A minibinder against corrinoid adenosyltransferase

The surface of corrinoid adenosyltransferase covered by this binder consisted largely of loops, with a few short helical stretches. Exposed aromatic rings lay among lysines, arginines and acidic side chains, and glycines left parts of the backbone open to hydrogen bonding.

Target sequence: MALRKGLVHLYTGNGKGKTSAALGLCLRAVGRGLKCCFIQFVKGAPTGELFAAKELPNFEFFQTGRPGYDFKPTPADKTYAERGLKLAAEKAREADLLVLDEVVVAVHLKLLPEEAVVEFVKGKPEKLELVLTGRYATGRLIEVADYVTYFQLIKHPFYKGERAREGVDF

Starting binder, 65 residues: MSRLEEIRKFLEELLEEMKDVIGEEEYKKAKKQIIDEALENNPEKIKEFSLSEIKRQVIHIYIFD

The predicted pose of the binder on its target:
């Protein structure tokens, strides 16, 4: 089963939920027989979705960053991000839906040129649904997207001293 | 140094290092939210966190999802 025409989603903003929304879109698509590929940039620590992906047909999950990345890029982190975008180009030919998770932050952290991501979006297969996630979206990334959703932080449990919880936060 | 002072100094240093990434306005908001709200209003809960746990929380609130 394949899409007639794929559109571009940009999930940005300072609030929690961007990755979860992209995973939810993948779940819907897989449930209709579509092939999904989820590529996570920058981060490389194990998460619940990594484990769940092994159980879902037509769903691939890749992490291109490293465990323990914080926010201070090294030359190796640039190489990992570049490999991630090359993998994305390869998977774009096979998938019905492709998620580039945290790719917007990778641009913000200078791990990828903005132009490289913009050109990837413009050059995507016509039938590919594409999702970009991450904080600090640029005007150019907003311009090339069809859906743009801003996740606004209003409250966070850490401000009341609560811990992150396995299964819901990672 | 007390545990809370250790955590406070760690947070101040971390937020200062993050300033170039999150920008001056977000830095000022983050400092208020993390120091004035989380730490100062919840000392008994926050003192139980490891420094690495605190760092992960803060980075995920202001930089990653």
């Amino acid at each position: 089963m394949a899409l007639r025409k794929g559109l571009v989603h940009l999930y940005t903003g300072n609030g929690k939920g961007k990755t979860s929304a992209a995973l939810g879109l993948c779940l819907r698509a897989v449930g209709r027989g579509l092939k999904c590929c989820f590529i996570q940039f920058v981060k490389g620590a194990p998460t619940g979705e990594l484990f769940a992906a092994k159980e879902l047909p037509n769903f691939e999950f890749f992490q291109t960053g490293r465990p323990g990345y914080d926010f201070k890029p090294t030359p190796a982190d640039k190489t990992y991000a570049e490999r991630g975008l090359k993998l994305a180009a390869e998977k774009a030919r096979e998938a019905d839906l492709l998620v580039l998770d945290e790719v917007v932050v990778a641009v913000h952290l200078k791990l990828l040129p903005e132009e490289a991501v913009v050109e990837f979006v413009k050059g995507k297969p016509e039938k590919l649904e594409l999702v970009l996630t991450g904080r600090y979206a640029t005007g150019r990334l907003i311009e090339v997207a069809d859906y743009v959703t801003y996740f606004q932080l209003i409250k966070h449990p850490f401000y009341k001293g609560e811990r992150a919880r396995e299964g819901v936060d990672f | 140094m007390s545990r809370l002072e250790e955590i406070r100094k760690f947070l101040e240093e971390l937020l200062e290092e993050m300033k170039d990434v999150i920008g001056e306005e977000e830095y000022k908001k983050a400092k208020k939210q993390i120091i004035d709200e989380a730490l100062e209003n919840n000392p008994e809960k926050i003192k139980e966190f490891s420094l690495s746990e605190i760092k992960r929380q803060v980075i995920h609130i202001y930089i990653f999802d």

All structures and effects described here came from computational prediction, and none was confirmed by experiment. Each mutant was made by swapping residues in the current lead, the best binder up to that point, and was compared with it.

Mutant 1. Ala38→Leu changed a residue in the binder's second helix that rested against the target's Phe158 and Tyr159. The prediction was an improvement on the starting design, and the mutant became the current lead. Leucine met the same rings, and its larger nonpolar surface probably filled the space beside them better, although a few contacts elsewhere lapsed.

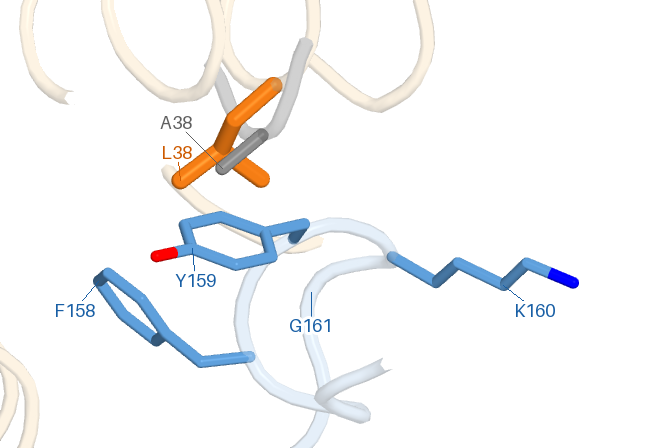
Ala38→Leu beside target Phe158 and Tyr159, with the old side chain gray, the new one orange and the target's residues blue. These views use one predicted model apiece and draw its polar contacts as dashes; the description keeps to bonds found in a majority of the models.

Mutant 2. Glu17→Asp shortened a first-helix side chain that touched the target's Phe71 and formed a salt bridge with its Lys72. Binding was expected to persist essentially unchanged, and the lead stayed. Aspartate kept both partners, which suggested that the charge could do its work at either length.

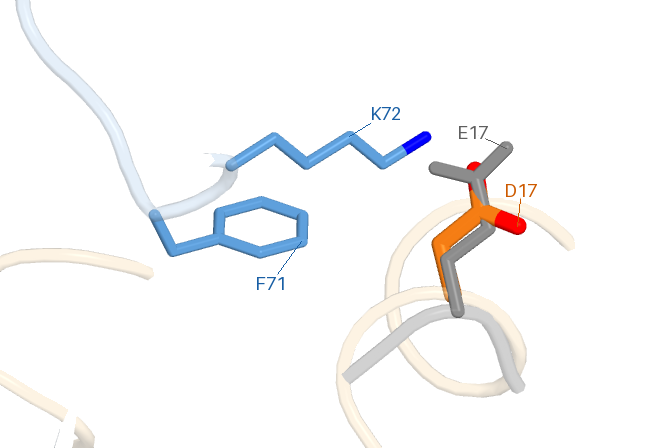
Glu17→Asp with target Phe71 and Lys72.

Mutant 3. Ile34→Tyr replaced a second-helix residue lying against the target's Tyr159. The swap made the binder a poorer partner in the model and was dropped. Tyrosine found no lasting hold on the target, perhaps because its long, flat ring could not settle where the compact isoleucine had fitted.

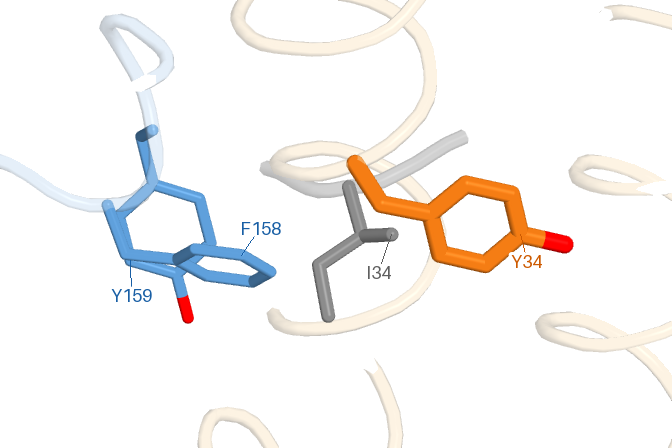
Ile34→Tyr near target Phe158 and Tyr159.

Mutant 4. Leu38→Gly removed the side chain that leaned on the target's Phe158 and Tyr159. The computed verdict was much worse binding, so leucine stayed. Glycine only grazed Tyr159. The swap probably left the rings uncovered, and glycine's flexibility may also have loosened the helix.

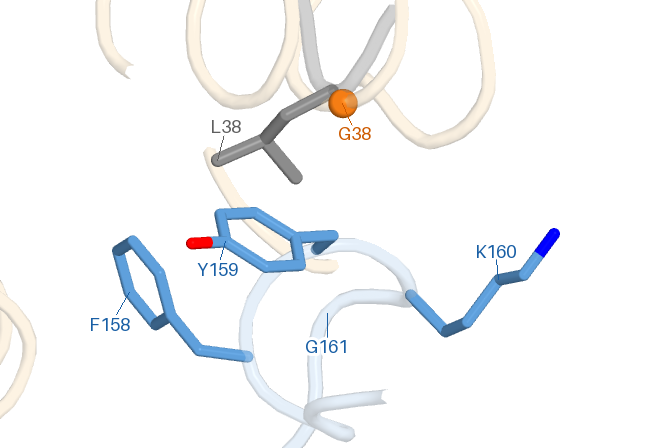
Leu38→Gly beside target Phe158 and Tyr159.

Mutant 5. Phe49→Glu altered the loop between the binder's third and fourth helices, where the ring touched the target's Phe158, Gly161 and Arg163. The modelled complex was looser than the lead's, and the swap was set aside. Glutamate formed a salt bridge with Arg163 but gave up the other partners, while binder Glu48 and Glu53 lost their bonds to that arginine. The new charge apparently competed with an existing arrangement.

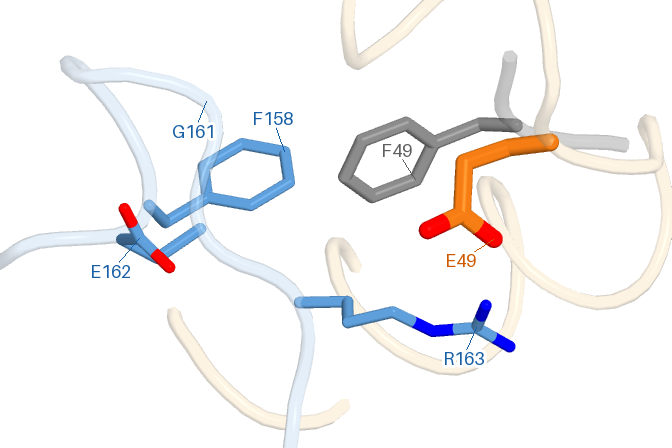
Phe49→Glu with target Phe158, Gly161 and Arg163.

Mutant 6. Phe49→Gln replaced the same ring, again in contact with the target's Phe158, Gly161 and Arg163. It was predicted to improve binding and became the current lead, alongside Leu38. Glutamine hydrogen-bonded to the backbone of Gly161 and lay along Arg163, leaving the bonds from binder Glu48 and Glu53 intact. Unlike glutamate, a neutral amide can donate a hydrogen bond and adds no rival charge, which probably explained the difference.

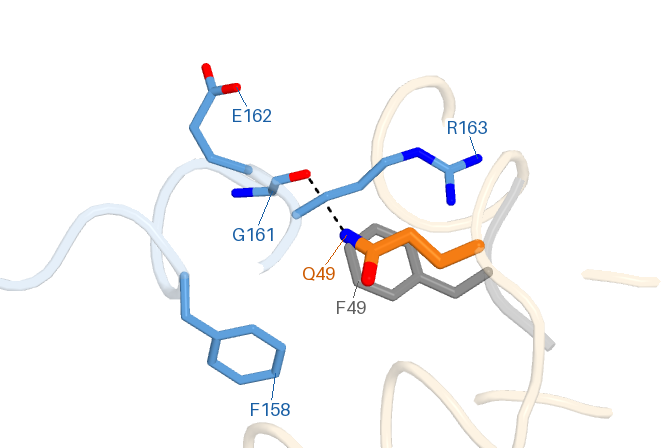
Phe49→Gln with target Gly161, Glu162 and Arg163.

Mutant 7. Leu38→Gln put a polar group where leucine now contacted the target's Phe158, Tyr159 and Lys160. The result was a predicted regression, and the lead was retained. Glutamine still touched Tyr159 and bonded to the backbone of Phe158, but that bond seemingly did not repay the lost nonpolar contact.

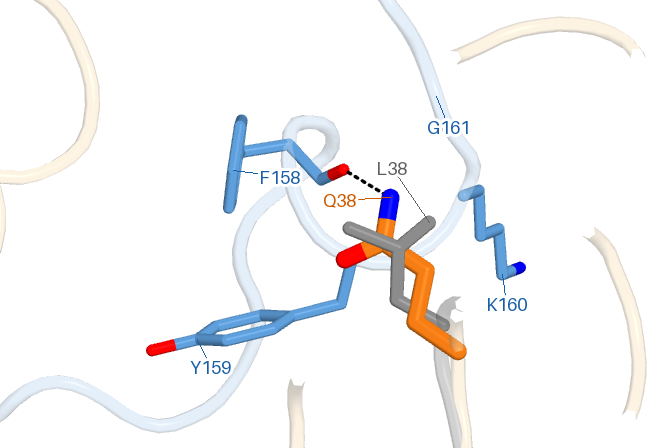
Leu38→Gln beside target Phe158, Tyr159 and Lys160.

Mutant 8. Phe64→Asn changed a residue at the end of the binder's fourth helix, nestled among the target's Val42, Lys43, Tyr69, Asp70, Glu102 and Val105. With this swap, binding was expected to weaken, and it was not kept. Asparagine reached only Val105 and was probably too small and polar to fill the pocket.

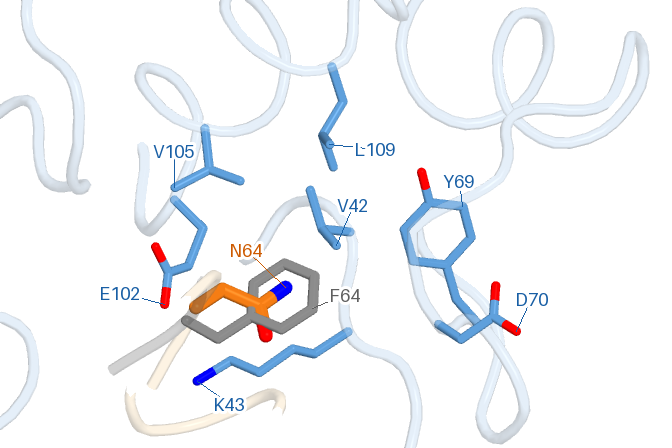
Phe64→Asn among target Val42, Tyr69, Glu102 and Val105.

Mutant 9. Met18→Arg + Ile63→Asn + Phe64→Met replaced two residues touching the target's Phe71, together with the ring in the pocket by its Val42 and Val105. The combination made predicted binding far worse and was discarded. The model could not place the binder reliably, so no new contacts could be read. Making both partners of Phe71 polar was a plausible cause, but the swaps could not be judged separately.

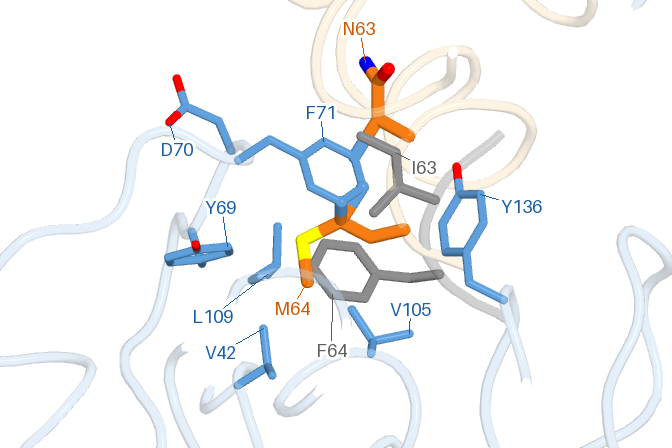
Phe64→Met and Ile63→Asn with target Val42, Tyr69, Phe71 and Val105.

Mutant 10. Glu53→Leu removed a fourth-helix carboxylate that formed a salt bridge with the target's Arg163. The computed verdict was a large loss of binding, and glutamate stayed. Leucine still lay against the arginine but could not pair with its charge, the likeliest reason for the decline. Farther away, binder Val21 and Ile34 also lost nonpolar contacts.

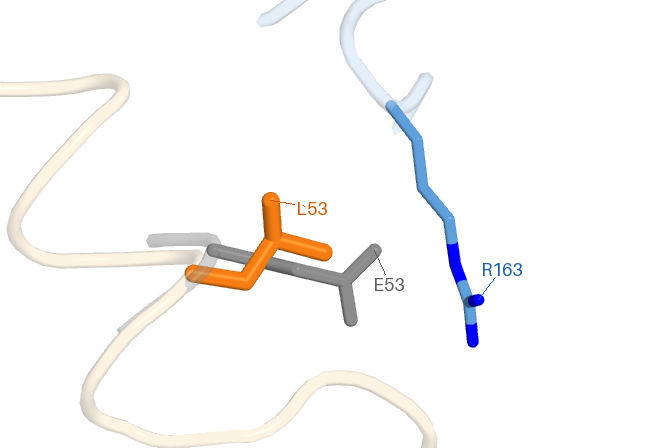
Glu53→Leu beside target Arg163.

Mutant 11. Leu38→Gly was tried again, now with Gln49 present, removing the side chain that met the target's Phe158, Tyr159 and Lys160. The complex was predicted to be far looser, and the lead stood. Glycine once more only brushed Tyr159, so the improved loop apparently could not substitute for nonpolar bulk here.

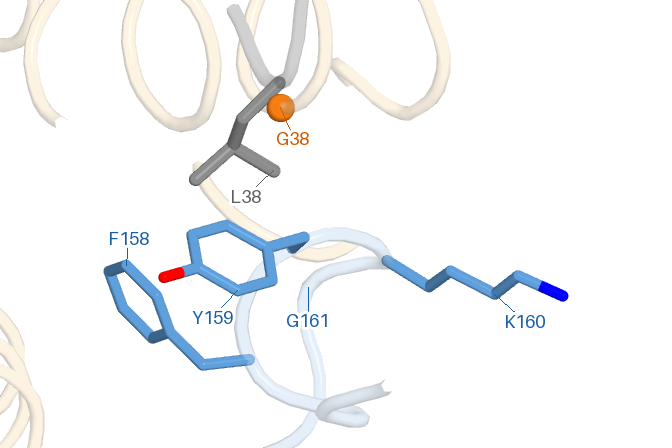
Leu38→Gly with target Phe158, Tyr159 and Lys160.

Mutant 12. Leu14→Gln + Met18→Leu + Tyr62→Lys changed two first-helix contacts with the target's Phe71, and a fourth-helix residue hydrogen-bonded to its Arg135, Tyr136 and Tyr159. Together they were predicted to impair binding severely and were dropped. Leu18 still met Phe71 and Lys62 kept the hydrogen bonds, but Gln14 scarcely reached Phe71. Thinner cover on that ring may have contributed, as may the new positive charge near Arg135, though neither was tested alone.

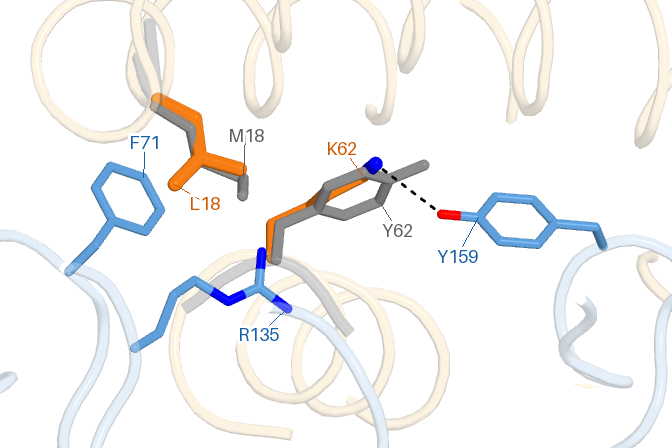
Tyr62→Lys and Met18→Leu with target Phe71, Arg135 and Tyr159.

Mutant 13. Phe64→Leu put an aliphatic side chain in place of the ring held by the target's Val42, Lys43, Tyr69, Asp70, Glu102 and Val105. The prediction showed no real change, so the lead kept phenylalanine. Leucine retained Val42, Tyr69, Glu102 and Val105. Set beside the asparagine result, this suggested that the pocket needed nonpolar bulk more than an aromatic ring.

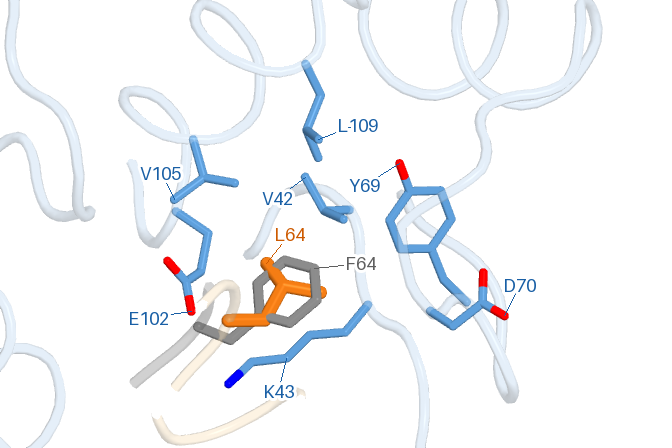
Phe64→Leu among target Val42, Tyr69, Glu102 and Val105.

Mutant 14. Asn42→Tyr + His60→Gln + Asp65→Asn changed three separate sites. Binder Asn42, in a loop, touched the target's Lys160, and His60 skimmed its Lys43. The terminal Asp65 hydrogen-bonded to target Gly17, Lys18, Thr19 and Glu102, and formed a salt bridge with Lys18. Binding was expected to strengthen, and all three swaps entered the current lead. Tyr42 and Gln60 kept their predecessors' contacts, whereas Asn65 shifted to meet target Gly15 and Lys16 and to bond with the Asn14 backbone and Lys18. Binder Glu26 gained a salt bridge with target Arg135. Any of these changes might have helped, and no single swap could be credited.

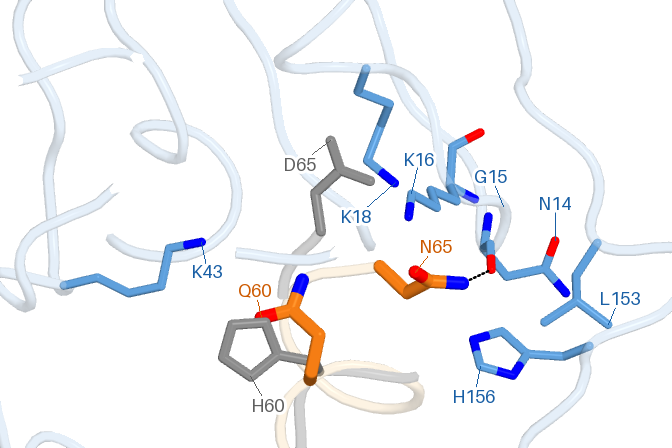
Asp65→Asn and His60→Gln with target Asn14, Gly15, Lys16, Lys18 and Lys43.

Mutant 15. Glu17→Asn + Leu38→His + Glu48→Tyr replaced the salt-bridge partner of the target's Lys72, the leucine against its Phe158 and Tyr159, and a third-helix residue bonded through its backbone to target Arg163. The set made the binder far weaker in the model and was not kept. Tyr48 preserved the backbone bond, Asn17 lost Lys72, and His38 touched both rings while bonding to the Phe158 backbone. The missing salt bridge and the more polar residue 38 were both possible causes.

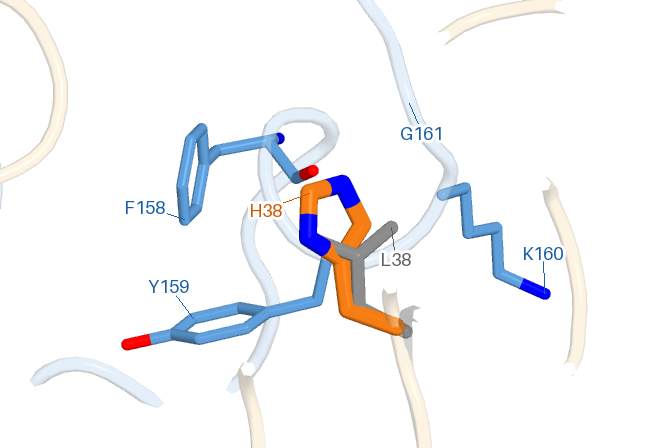
Leu38→His beside target Phe158 and Tyr159.

Mutant 16. Tyr62→Asp removed a ring that lay against the target's Tyr159 and hydrogen-bonded to it, at a position whose backbone bonded to target Arg135 and Tyr136. The computed verdict was worse binding, and tyrosine stayed. Aspartate kept the backbone bonds but lost Tyr159 entirely, probably because it was too short to reach.

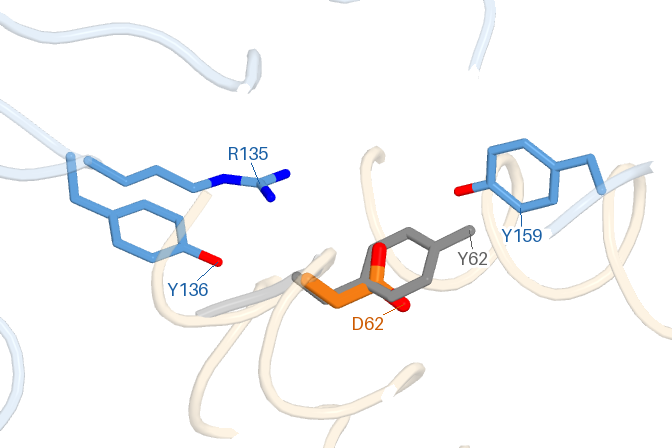
Tyr62→Asp with target Arg135, Tyr136 and Tyr159.

Mutant 17. Leu38→Phe + Glu53→Phe + Ile54→Val changed the leucine against the target's Phe158, Tyr159 and Lys160, the glutamate paired with its Arg163, and a fourth-helix residue that grazed its Phe158. The modelled complex was much looser, and the lead stood. Phe38 still met both rings, Val54 had no consistent partner, and Phe53 touched Arg163 without a salt bridge. Losing that bridge had accompanied a large decline with Glu53→Leu too, so this mutant could not show whether Phe38 itself was harmful.

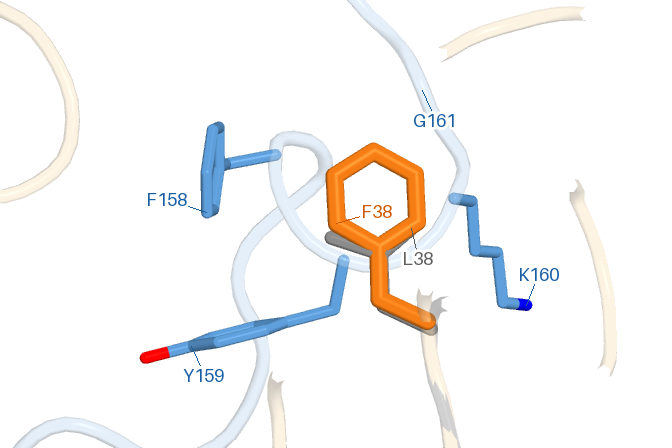
Leu38→Phe beside target Phe158, Tyr159 and Gly161.

Mutant 18. Met18→Gln exchanged a first-helix contact with the target's Phe71 for a polar side chain of similar length. It was predicted to impair binding and was dropped. Glutamine still touched the ring, but binder Glu17 slipped off it and binder Lys55 lost its salt bridge with target Asp70. An amide was probably a poorer neighbor for Phe71 than methionine's nonpolar chain.

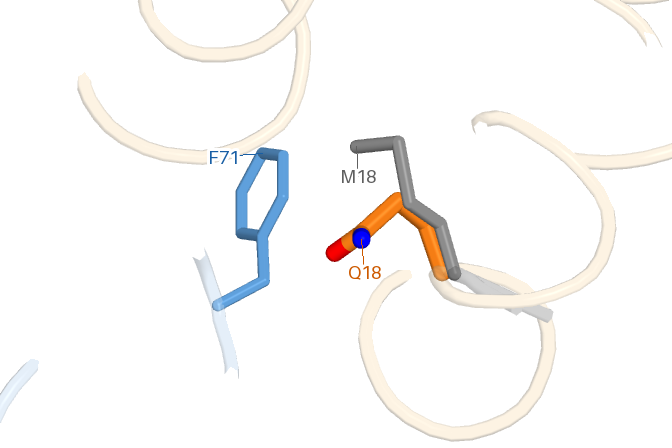
Met18→Gln beside target Phe71.

The best design overall was mutant 14, carrying Ala38→Leu + Asn42→Tyr + Phe49→Gln + His60→Gln + Asp65→Asn. It was predicted to bind far better than the starting design, and its interface was modelled with confidence.

Final binder: MSRLEEIRKFLEELLEEMKDVIGEEEYKKAKKQIIDELLENYPEKIKEQSLSEIKRQVIQIYIFN

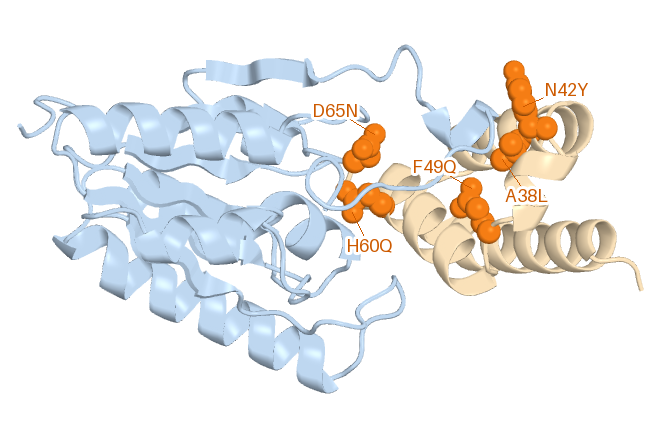
The whole final complex, with the target pale blue, the binder pale orange and the side chains that differ from the start as orange spheres.

The predictions favored nonpolar cover for the target's exposed rings. Against target Phe158 and Tyr159, binder position 38 did better with leucine than with alanine, glutamine or, especially, glycine. Isoleucine was preferred to tyrosine at 34, and tyrosine to aspartate at 62. Target Phe71 was surrounded by binder Leu14, Met18, Ile59 and Ile63, of which only Met18 was tested alone, faring better than glutamine. The pocket by target Val42 and Val105 accepted phenylalanine or leucine at binder position 64 and disfavored asparagine.

Polar groups were favored where they had a suitable partner. Target Arg163 called for the glutamate at binder position 53, with neutral glutamine at 49 to bond to the nearby target backbone, and target Lys72 accepted either acid at binder position 17. Tyr42, Gln60 and Asn65 were supported only as a set. The changes the predictions argued against were stripping bulk or adding polarity at the nonpolar contacts, oversizing position 34, removing the acid at 53 and crowding it with another at 49.